# A minibinder for a Bacillales restriction endonuclease

The binder covers a surface of short strands, loops and neighbouring helices on a restriction endonuclease from Bacillales. The patch is largely polar, with several lysines and accessible backbone groups, alongside a tryptophan and an isoleucine. The 65-residue binder meets it with its second and third helices and its C-terminal loop. All structures and binding effects described here are computed, and none has been measured.

Target sequence: MRKSGMERFLVKGAETDLNLLEFWQWNQSDLLSNALRGTLAEFIVAKAVNAINRVRIEWDAYDLVTPSGIKIEVKSAAYVQSWAQTKNSIISFGIAPAKGWEASTNTYAAETMRSADVYVFCLLHEQDRSVVNPLNLDQWEFLVLSTEQMNREKRNQKTIGLNSLLKMKPVRIGFLGLDVAVQEVMTG

Starting binder sequence: GVSQETLDKLRQLLRQYPPDEDFYNQLQDFLRNFDDDDLDAAVDAVADLYEEYYGEEFDLNNPGR

Co-folded model of the target and the binder:
């Protein structure tokens, strides 16, 4: 059940003037932070493809499912981080196969595999800390590959750097074209 | 593959730190010296060593996940 943020903290059964939104603001305002950038990227992709799950499910074998049933794994990276850097980050994404957790049976799969149908690599490509804004969707680029191609070319590889990823010729797209790109790599 | 010198340096970094911001910055500085082909191999090597040391999946752009 989705919370509105207006739910109040209670003391001795009485509502205080503290609400859940104040907690979210306190905890989740640094969108460049390690924990939140990844979750924000999942949210952005979820909205772009109209994902079925309205509340994020931690621990699934894949991050998102489209209305047509396409399972998506979302990866994110950024040049600019929330902490002090002397130089912008090297871009590399985790792509390792994993044993999938099946919540309906409370089990792991017997072998490692990539459980999603499609990978969406989300790059926050702004490199100037003074103007980086994760809410500006023009500062994101999405690189889309089928899991079939990933398995064929990078079977057991654990990570992939940006230049190596680009050599796989992913569909490179902005937010508005992302849904079509996800559907197209499934046919290709 | 990576050289034994590269593996020794990566092991040194893993021994010195929990996977915090200092670890991340030191690792990034070390990795800048590699060209594209060597970089992928080096990051895969740190991913292997990280899982060996901590039993957790490594992610260069989301340390501590």
């Amino acid at each position: 059940m989705r919370k509105s943020g207006m739910e109040r903290f209670l003391v001795k059964g009485a509502e205080t003037d503290l609400n859940l939104l104040e907690f979210w603001q306190w905890n989740q305002s640094d969108l460049l932070s390690n924990a939140l950038r990844g979750t924000l990227a999942e949210f952005i992709v979820a909205k772009a493809v109209n994902a079925i799950n309205r509340v994020r499910i931690e621990w699934d074998a894949y991050d998102l499912v489209t209305p047509s049933g396409i399972k998506i794994e979302v990866k994110s990276a950024a040049y600019v981080q929330s902490w002090a850097q002397t130089k912008n980050s090297i871009i590399s994404f985790g792509i390792a196969p994993a044993k999938g957790w099946e919540a309906s049976t409370n089990t792991y799969a017997a072998e490692t595999m990539r459980s999603a149908d499609v990978y969406v690599f989300c790059l926050l490509h702004e490199q100037d800390r003074s103007v980086v804004n994760p809410l500006n969707l023009d500062q994101w680029e999405f690189l889309v590959l089928s899991t079939e191609q990933m398995n064929r070319e990078k079977r057991n590889q654990k990570t992939i750097g940006l230049n190596s990823l680009l050599k796989m010729k992913p569909v490179r797209i902005g937010f508005l074209g992302l849904d079509v790109a996800v559907q197209e790599v499934m046919t290709g | 593959g990576v050289s034994q010198e590269t593996l020794d340096k990566l092991r040194q970094l893993l021994r010195q730190y929990p996977p915090d911001e200092d670890f991340y910055n030191q690792l990034q500085d070390f990795l800048r010296n590699f060209d594209d082909d060597d970089l992928d191999a080096a990051v895969d090597a740190v991913a292997d060593l990280y899982e060996e040391y901590y039993g957790e999946e490594f992610d260069l752009n989301n340390p501590g996940r």

Each variant is made from the working design, the best so far, and compared with it. The starting sequence is the first working design. Residues belong to the binder unless identified as the target's.

## 1. Positions 21 and 36

With E to I at position 21 and D to Q at position 36, the interface is predicted to bind about as well as before. On helix 2, I21 rests against target W83 as the glutamate does. On helix 3, Q36 keeps the aspartate's hydrogen bond to target N163. Neither contact appears to need a negative charge. The working design stays as it is.

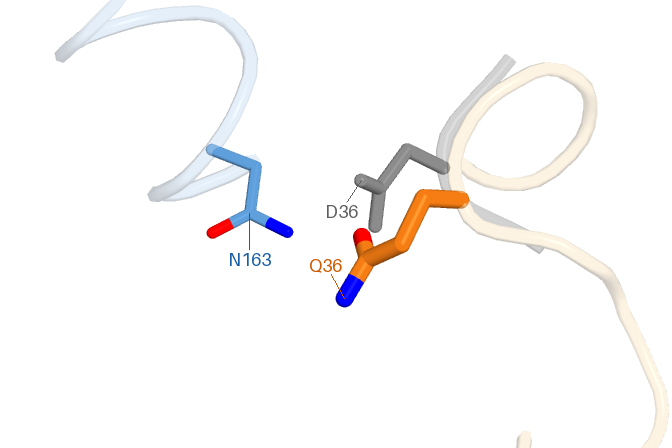
D to Q at position 36 beside target N163, with the old side chain gray, the new one orange and the target blue. Throughout, dashed lines are the polar contacts of just the one model drawn; the description keeps to bonds found in a majority of the models.

## 2. Positions 28 and 40

With Q to K at position 28 and D to Y at position 40, the predicted grip on the target is far looser. In the working design, Q28 hydrogen-bonds to the backbone of target I90, and D40 to target S164 and the backbone of target G161. The variant cannot be placed reliably, so its contacts are unknown. Tyrosine may be too bulky here, or lysine unwelcome on a lysine-bearing surface. Both changes are dropped.

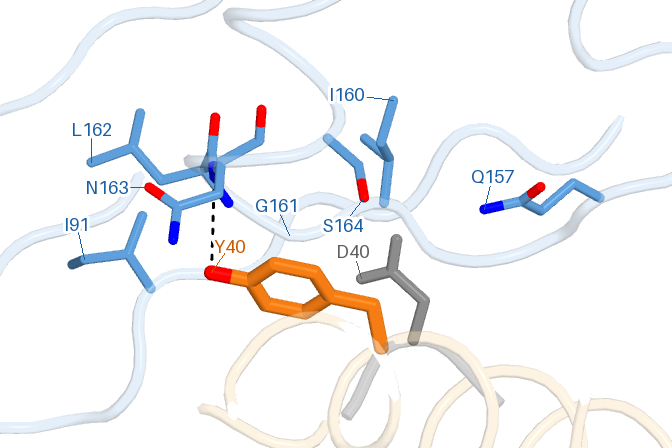
D to Y at position 40, with target residues including Q157, I160, G161 and S164.

## 3. Positions 43 and 57

For V to L at position 43 and E to D at position 57, the computed affinity holds steady. Leucine lies against target T159 just as valine does, suggesting room for either aliphatic side chain. Loop residue 57 gives up only a marginal contact with target A96. Neither change is carried forward.

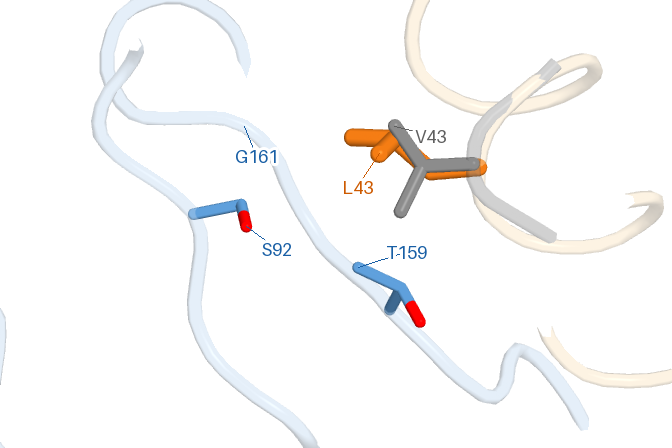
V to L at position 43, with target S92, T159 and G161.

## 4. Positions 61 and 64

After N to Q at position 61 and G to Q at position 64, the complex is predicted to form more readily. Like the asparagine, Q61 touches target A77 and hydrogen-bonds to target R37 and the backbone of target I90. It adds hydrogen bonds with target Q81, W83 and the A78 backbone. Q64 has no lasting contact, while N25 gains contacts with target Q85 and T86.

Glutamine's extra methylene plausibly brings the amide at position 61 within reach of more partners, though the two changes are not tested separately. Both enter the working design.

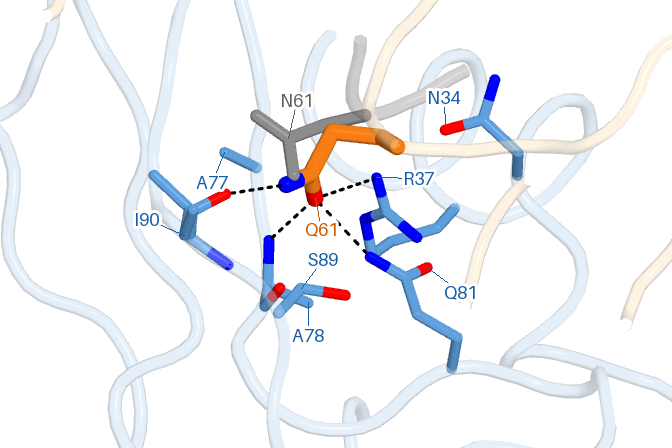
N to Q at position 61, with target residues including R37, A77, A78, Q81 and I90.

## 5. Position 28

With Q to G at position 28, the modelled interface binds about the same. Glycine loses the packing against target S89 and I90 and the hydrogen bond to the latter's backbone, and only grazes the isoleucine. A new salt bridge between D29 and target K87 may compensate. Q28 looks dispensable in this setting, but stays in the working design.

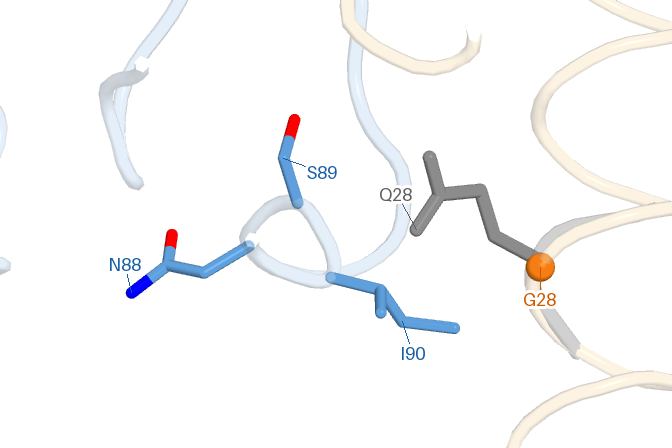
Q to G at position 28, with target N88, S89 and I90.

## 6. Position 19

With P to L at position 19, the grip is expected to be much looser. P19 sits in the loop before helix 2 without a persistent target contact, and the variant has no dependable bound structure, so contacts do not explain the loss. Proline restricts the backbone and may help set the position of the helix. It is retained.

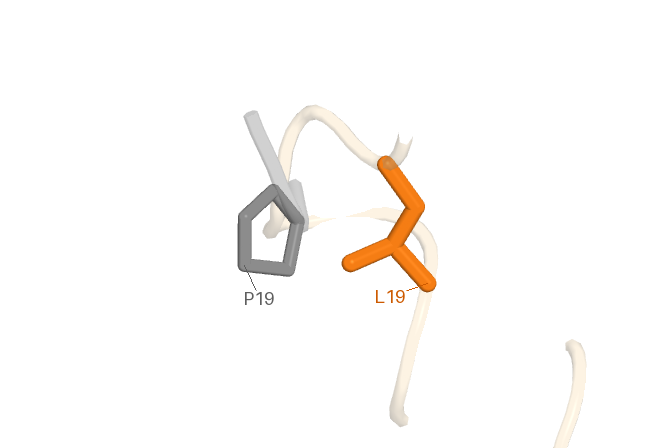
P to L at position 19, with the variant laid onto the working design's pose and no target residue near enough to draw.

## 7. Positions 24 and 63

For Y to W at position 24 and P to Y at position 63, the predicted affinity declines. Y24 and P63 both lean on target W83, one from helix 2 and the other from the C-terminal loop. Neither replacement stays in touch with the target, and E21 loses the tryptophan too. New polar contacts from D29 and Q64 apparently do not make up for the lost packing. The variant is set aside.

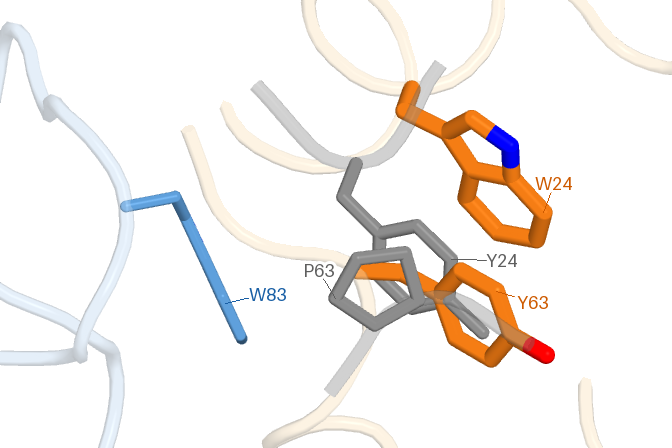
Y to W at position 24 and P to Y at position 63, with target W83.

## 8. Positions 21 and 37

After E to L at position 21 and D to S at position 37, the complex is predicted to form about as readily. L21 keeps the contact with target W83 but not the one with target A84. S37 brushes target S164, whereas the aspartate has no regular partner. As in variant 1, position 21 seems to accept an aliphatic side chain without profiting from it. Neither change is kept.

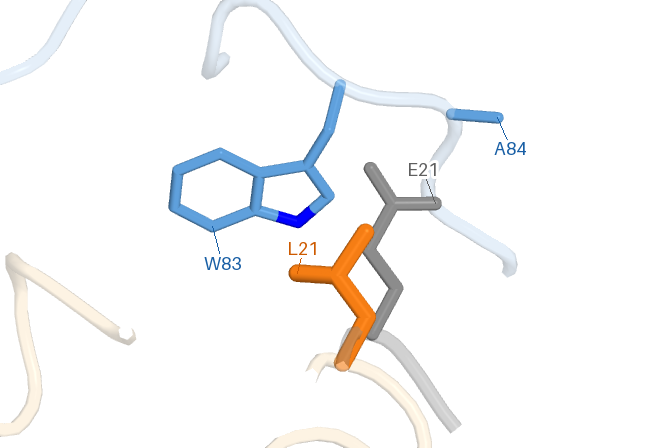
E to L at position 21, with target W83 and A84.

## 9. Position 62

With N to G at position 62, the interface is predicted to bind better. The asparagine rests against target N34, whereas glycine hydrogen-bonds to it through the binder's backbone. N25 also gains a hydrogen bond to target W83, while Q61 loses one to target R37. Glycine's small size and conformational freedom may let the loop settle more comfortably on the surface. G62 joins the working design.

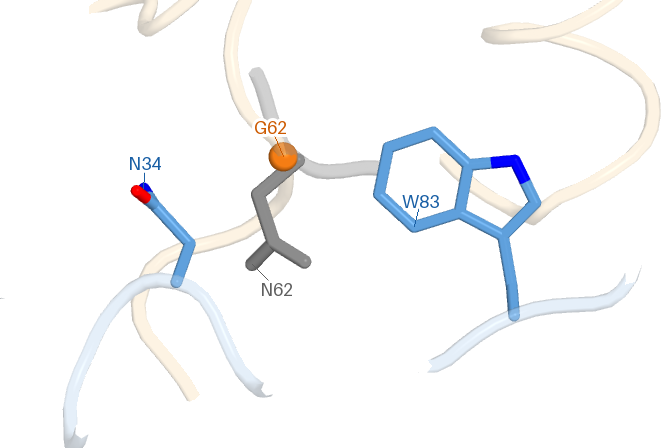
N to G at position 62, with target N34 and W83.

## 10. Positions 61 and 62

With Q to D at position 61 and G to N at position 62, the computed grip is far looser. D61 forms a salt bridge with target R37 and still bonds to target Q81, but loses the hydrogen bonds to the target backbone at A78, I90 and S92. Aspartate is shorter than glutamine and lacks its hydrogen-bond donor. N62 also undoes the favorable change of variant 9, so both may contribute. Q61 and G62 remain.

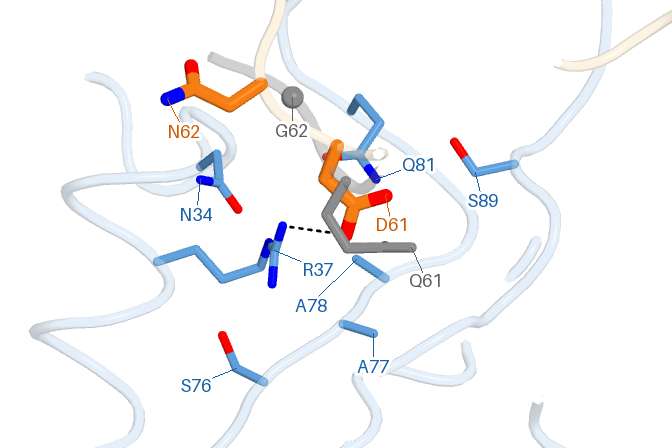
Q to D at position 61 and G to N at position 62, with target residues including N34, R37, A78 and Q81.

## 11. Positions 42 and 53

For A to V at position 42 and Y to K at position 53, the predicted affinity improves. Neither helix 3 position holds a target contact before or after, so direct contacts offer no explanation. Along the same helix, D37 replaces D36 in a salt bridge with target K167, and D40 gains a hydrogen bond to target Q157 and packing against target I160. The helix may sit a little differently, through either change or both. Both are carried forward.

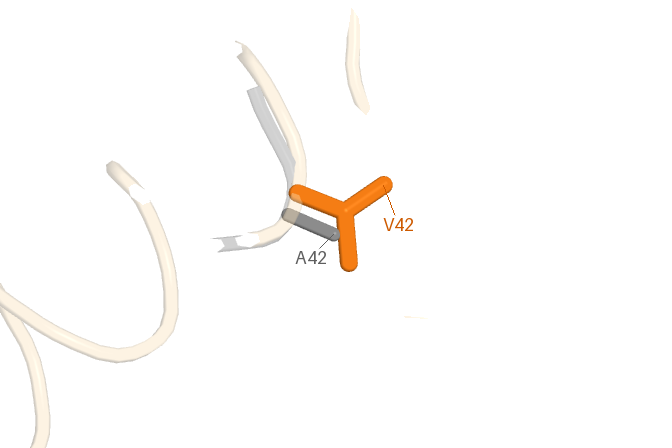
A to V at position 42, with no target residue near enough to draw.

## 12. Positions 60 and 62

After L to Y at position 60 and G to A at position 62, the complex is expected to form far less readily. Y60 keeps leucine's packing against target I90 and S92 and adds a hydrogen bond to that isoleucine's backbone. A62 touches target N34 but loses glycine's hydrogen bond to it. These modest differences hardly explain so large a loss, though the added methyl or the tyrosine could strain the loop. Neither change is adopted.

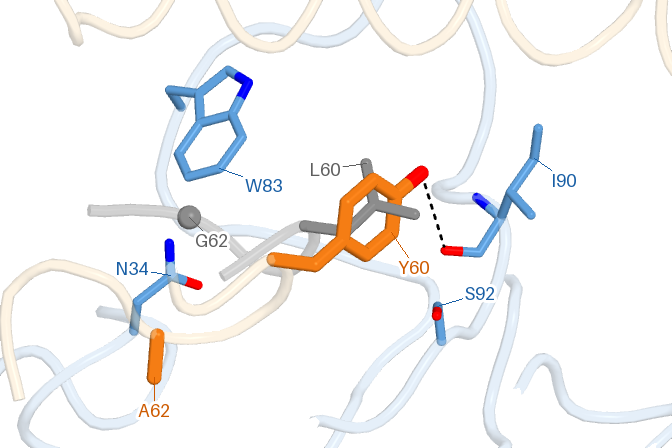
L to Y at position 60 and G to A at position 62, with target N34, W83, I90 and S92.

## 13. Position 37

With D to A at position 37, the modelled interface binds much as before. Alanine removes the salt bridge with target K167 and puts nothing in its place. That pair therefore seems to add little, as is common for salt bridges exposed to water, and probably does not explain the gain in variant 11. The working design keeps D37.

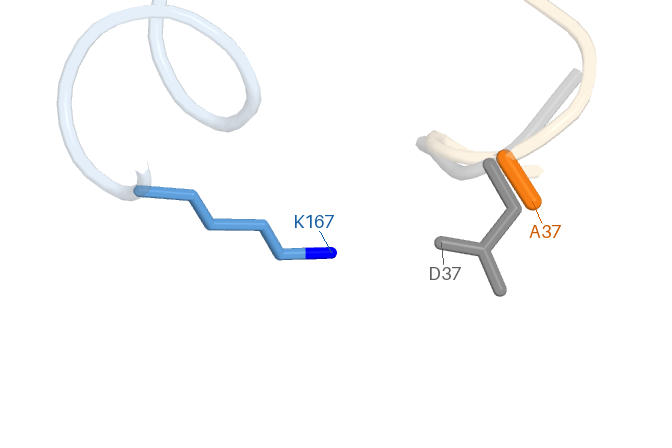
D to A at position 37, with target K167.

## 14. Positions 60 and 61

With L to F at position 60 and Q to N at position 61, the predicted grip is neither noticeably tighter nor looser. F60 covers target I90 and S92 as leucine does. N61 gives up the bonds to target A78, Q81 and I90, but bonds to the target backbone at S76 and S92. A neutral amide of either length seems workable here, although the two changes could offset each other. The working design is unchanged.

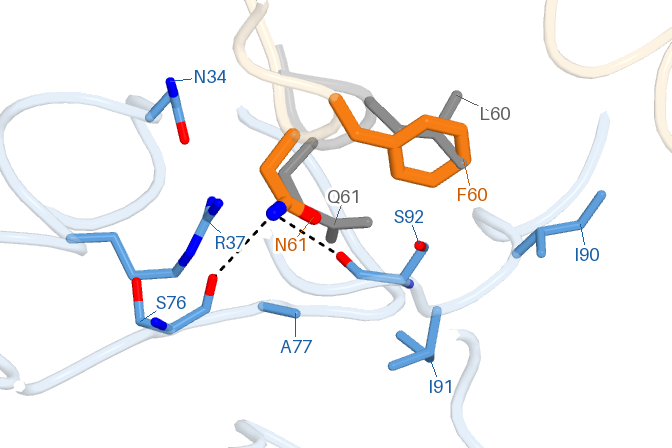
L to F at position 60 and Q to N at position 61, with target residues including S76, A77, I90 and S92.

## 15. Positions 25 and 48

For N to W at position 25 and D to E at position 48, the computed affinity declines. N25 hydrogen-bonds to target W83 and the backbone of target A84, while W25 simply lies against target T86. E48 keeps the negative charge and touches target K158, but loses aspartate's salt bridge to it. Each change trades a polar interaction for packing, so either could be responsible. Both are discarded.

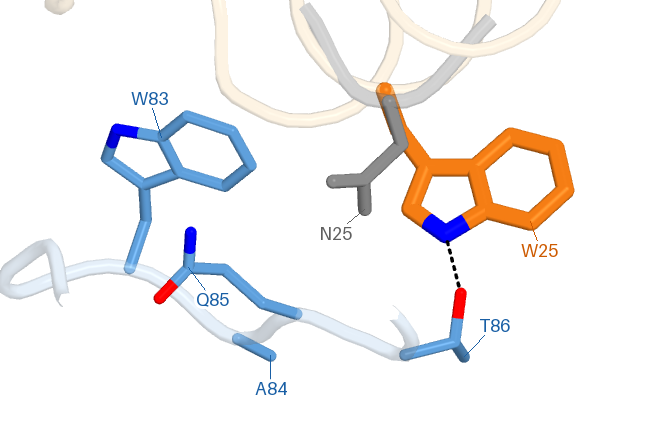
N to W at position 25, with target W83, A84, Q85 and T86.

## 16. Positions 61 and 62

After Q to V at position 61 and G to S at position 62, the complex is predicted to form much less readily. Valine touches target N34, Q81 and W83 but makes none of glutamine's hydrogen bonds. S62 bonds to target N34 through its side chain instead of its backbone, and L60 comes away from target I90 and S92. The loop appears to lose its seating, though the cause cannot be assigned to one change. Neither is kept.

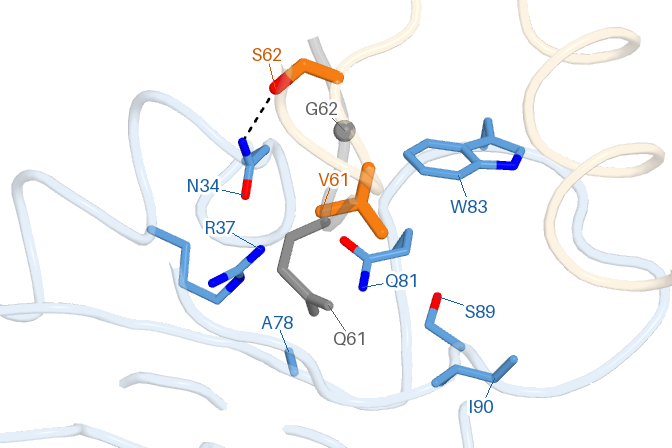
Q to V at position 61 and G to S at position 62, with target residues including N34, Q81, W83 and I90.

## 17. Positions 44 and 60

With D to G at position 44 and L to F at position 60, the interface is predicted to bind worse. D44 hydrogen-bonds to the target backbone at K158 and T159 and to that threonine's side chain. Glycine loses all of this and may also weaken helix 3. F60 preserves the packing against target I90 and S92, although Q61 loses some bonds. Since F60 is tolerated in variant 14, G44 is the likelier cause, but it is not tested alone. The working design stands.

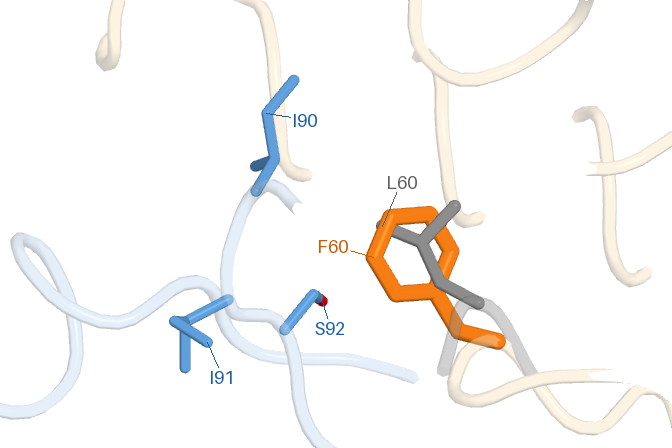
L to F at position 60, with target I90, I91 and S92.

## 18. Position 61

With Q to E at position 61, the modelled grip is looser. Glutamate gains a salt bridge with target R37 and keeps bonds to target A78 and Q81, but loses those to the target backbone at I90 and S92. L60 also slips off target I90. The two side chains are nearly the same shape, which suggests that a neutral amide able to donate hydrogen bonds is worth more here than a charge pair. Q61 stays.

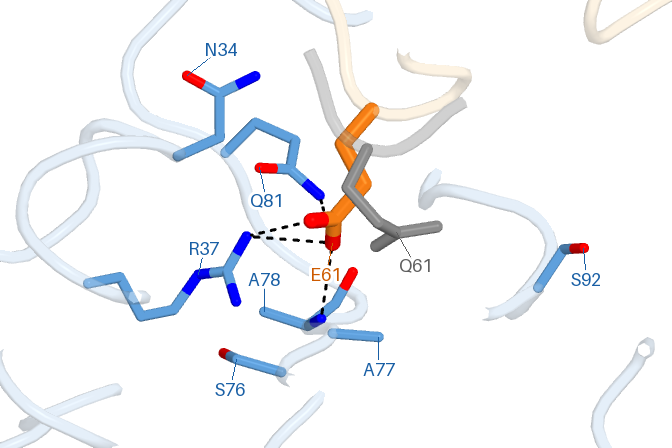
Q to E at position 61, with target residues including R37, A78, Q81 and S92.

## The resulting design and the target's preferences

The best design overall is variant 11: GVSQETLDKLRQLLRQYPPDEDFYNQLQDFLRNFDDDDLDAVVDAVADLYEEKYGEEFDLQGPQR

It is predicted to bind far better than the start. It carries A to V at position 42, Y to K at position 53, N to Q at position 61, N to G at position 62 and G to Q at position 64.

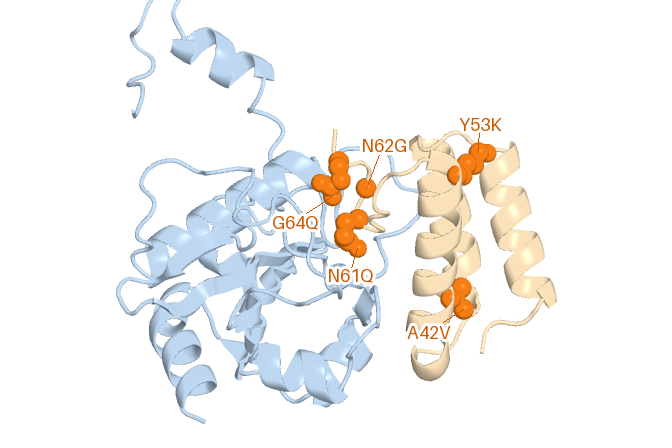
The whole final complex, with the target pale blue, the binder pale orange and the side chains that differ from the start as orange spheres.

In the C-terminal loop, the predictions favor a nonpolar side chain at position 60 against target I90 and S92, a neutral amide at 61 to bond with the target backbone, and glycine at 62 beside target N34. They disfavor glutamate at 61. Variants with aspartate or valine there, or tyrosine at 60, fare much worse, though each also replaces G62.

On the helices, they favor keeping Y24 and the small polar N25 against target W83, aspartates at 40 and 44 for hydrogen bonds along target Q157 to S164, and D48 and E51 beside target K158. Large aromatics at 25 or 40, tryptophan at 24, tyrosine at 63 and glycine at 44 all merit caution, on evidence from paired changes. Positions 21, 36, 37 and 43 tolerate the replacements tried. Away from the contacts, the predictions favor preserving P19 and including V42 and K53 together.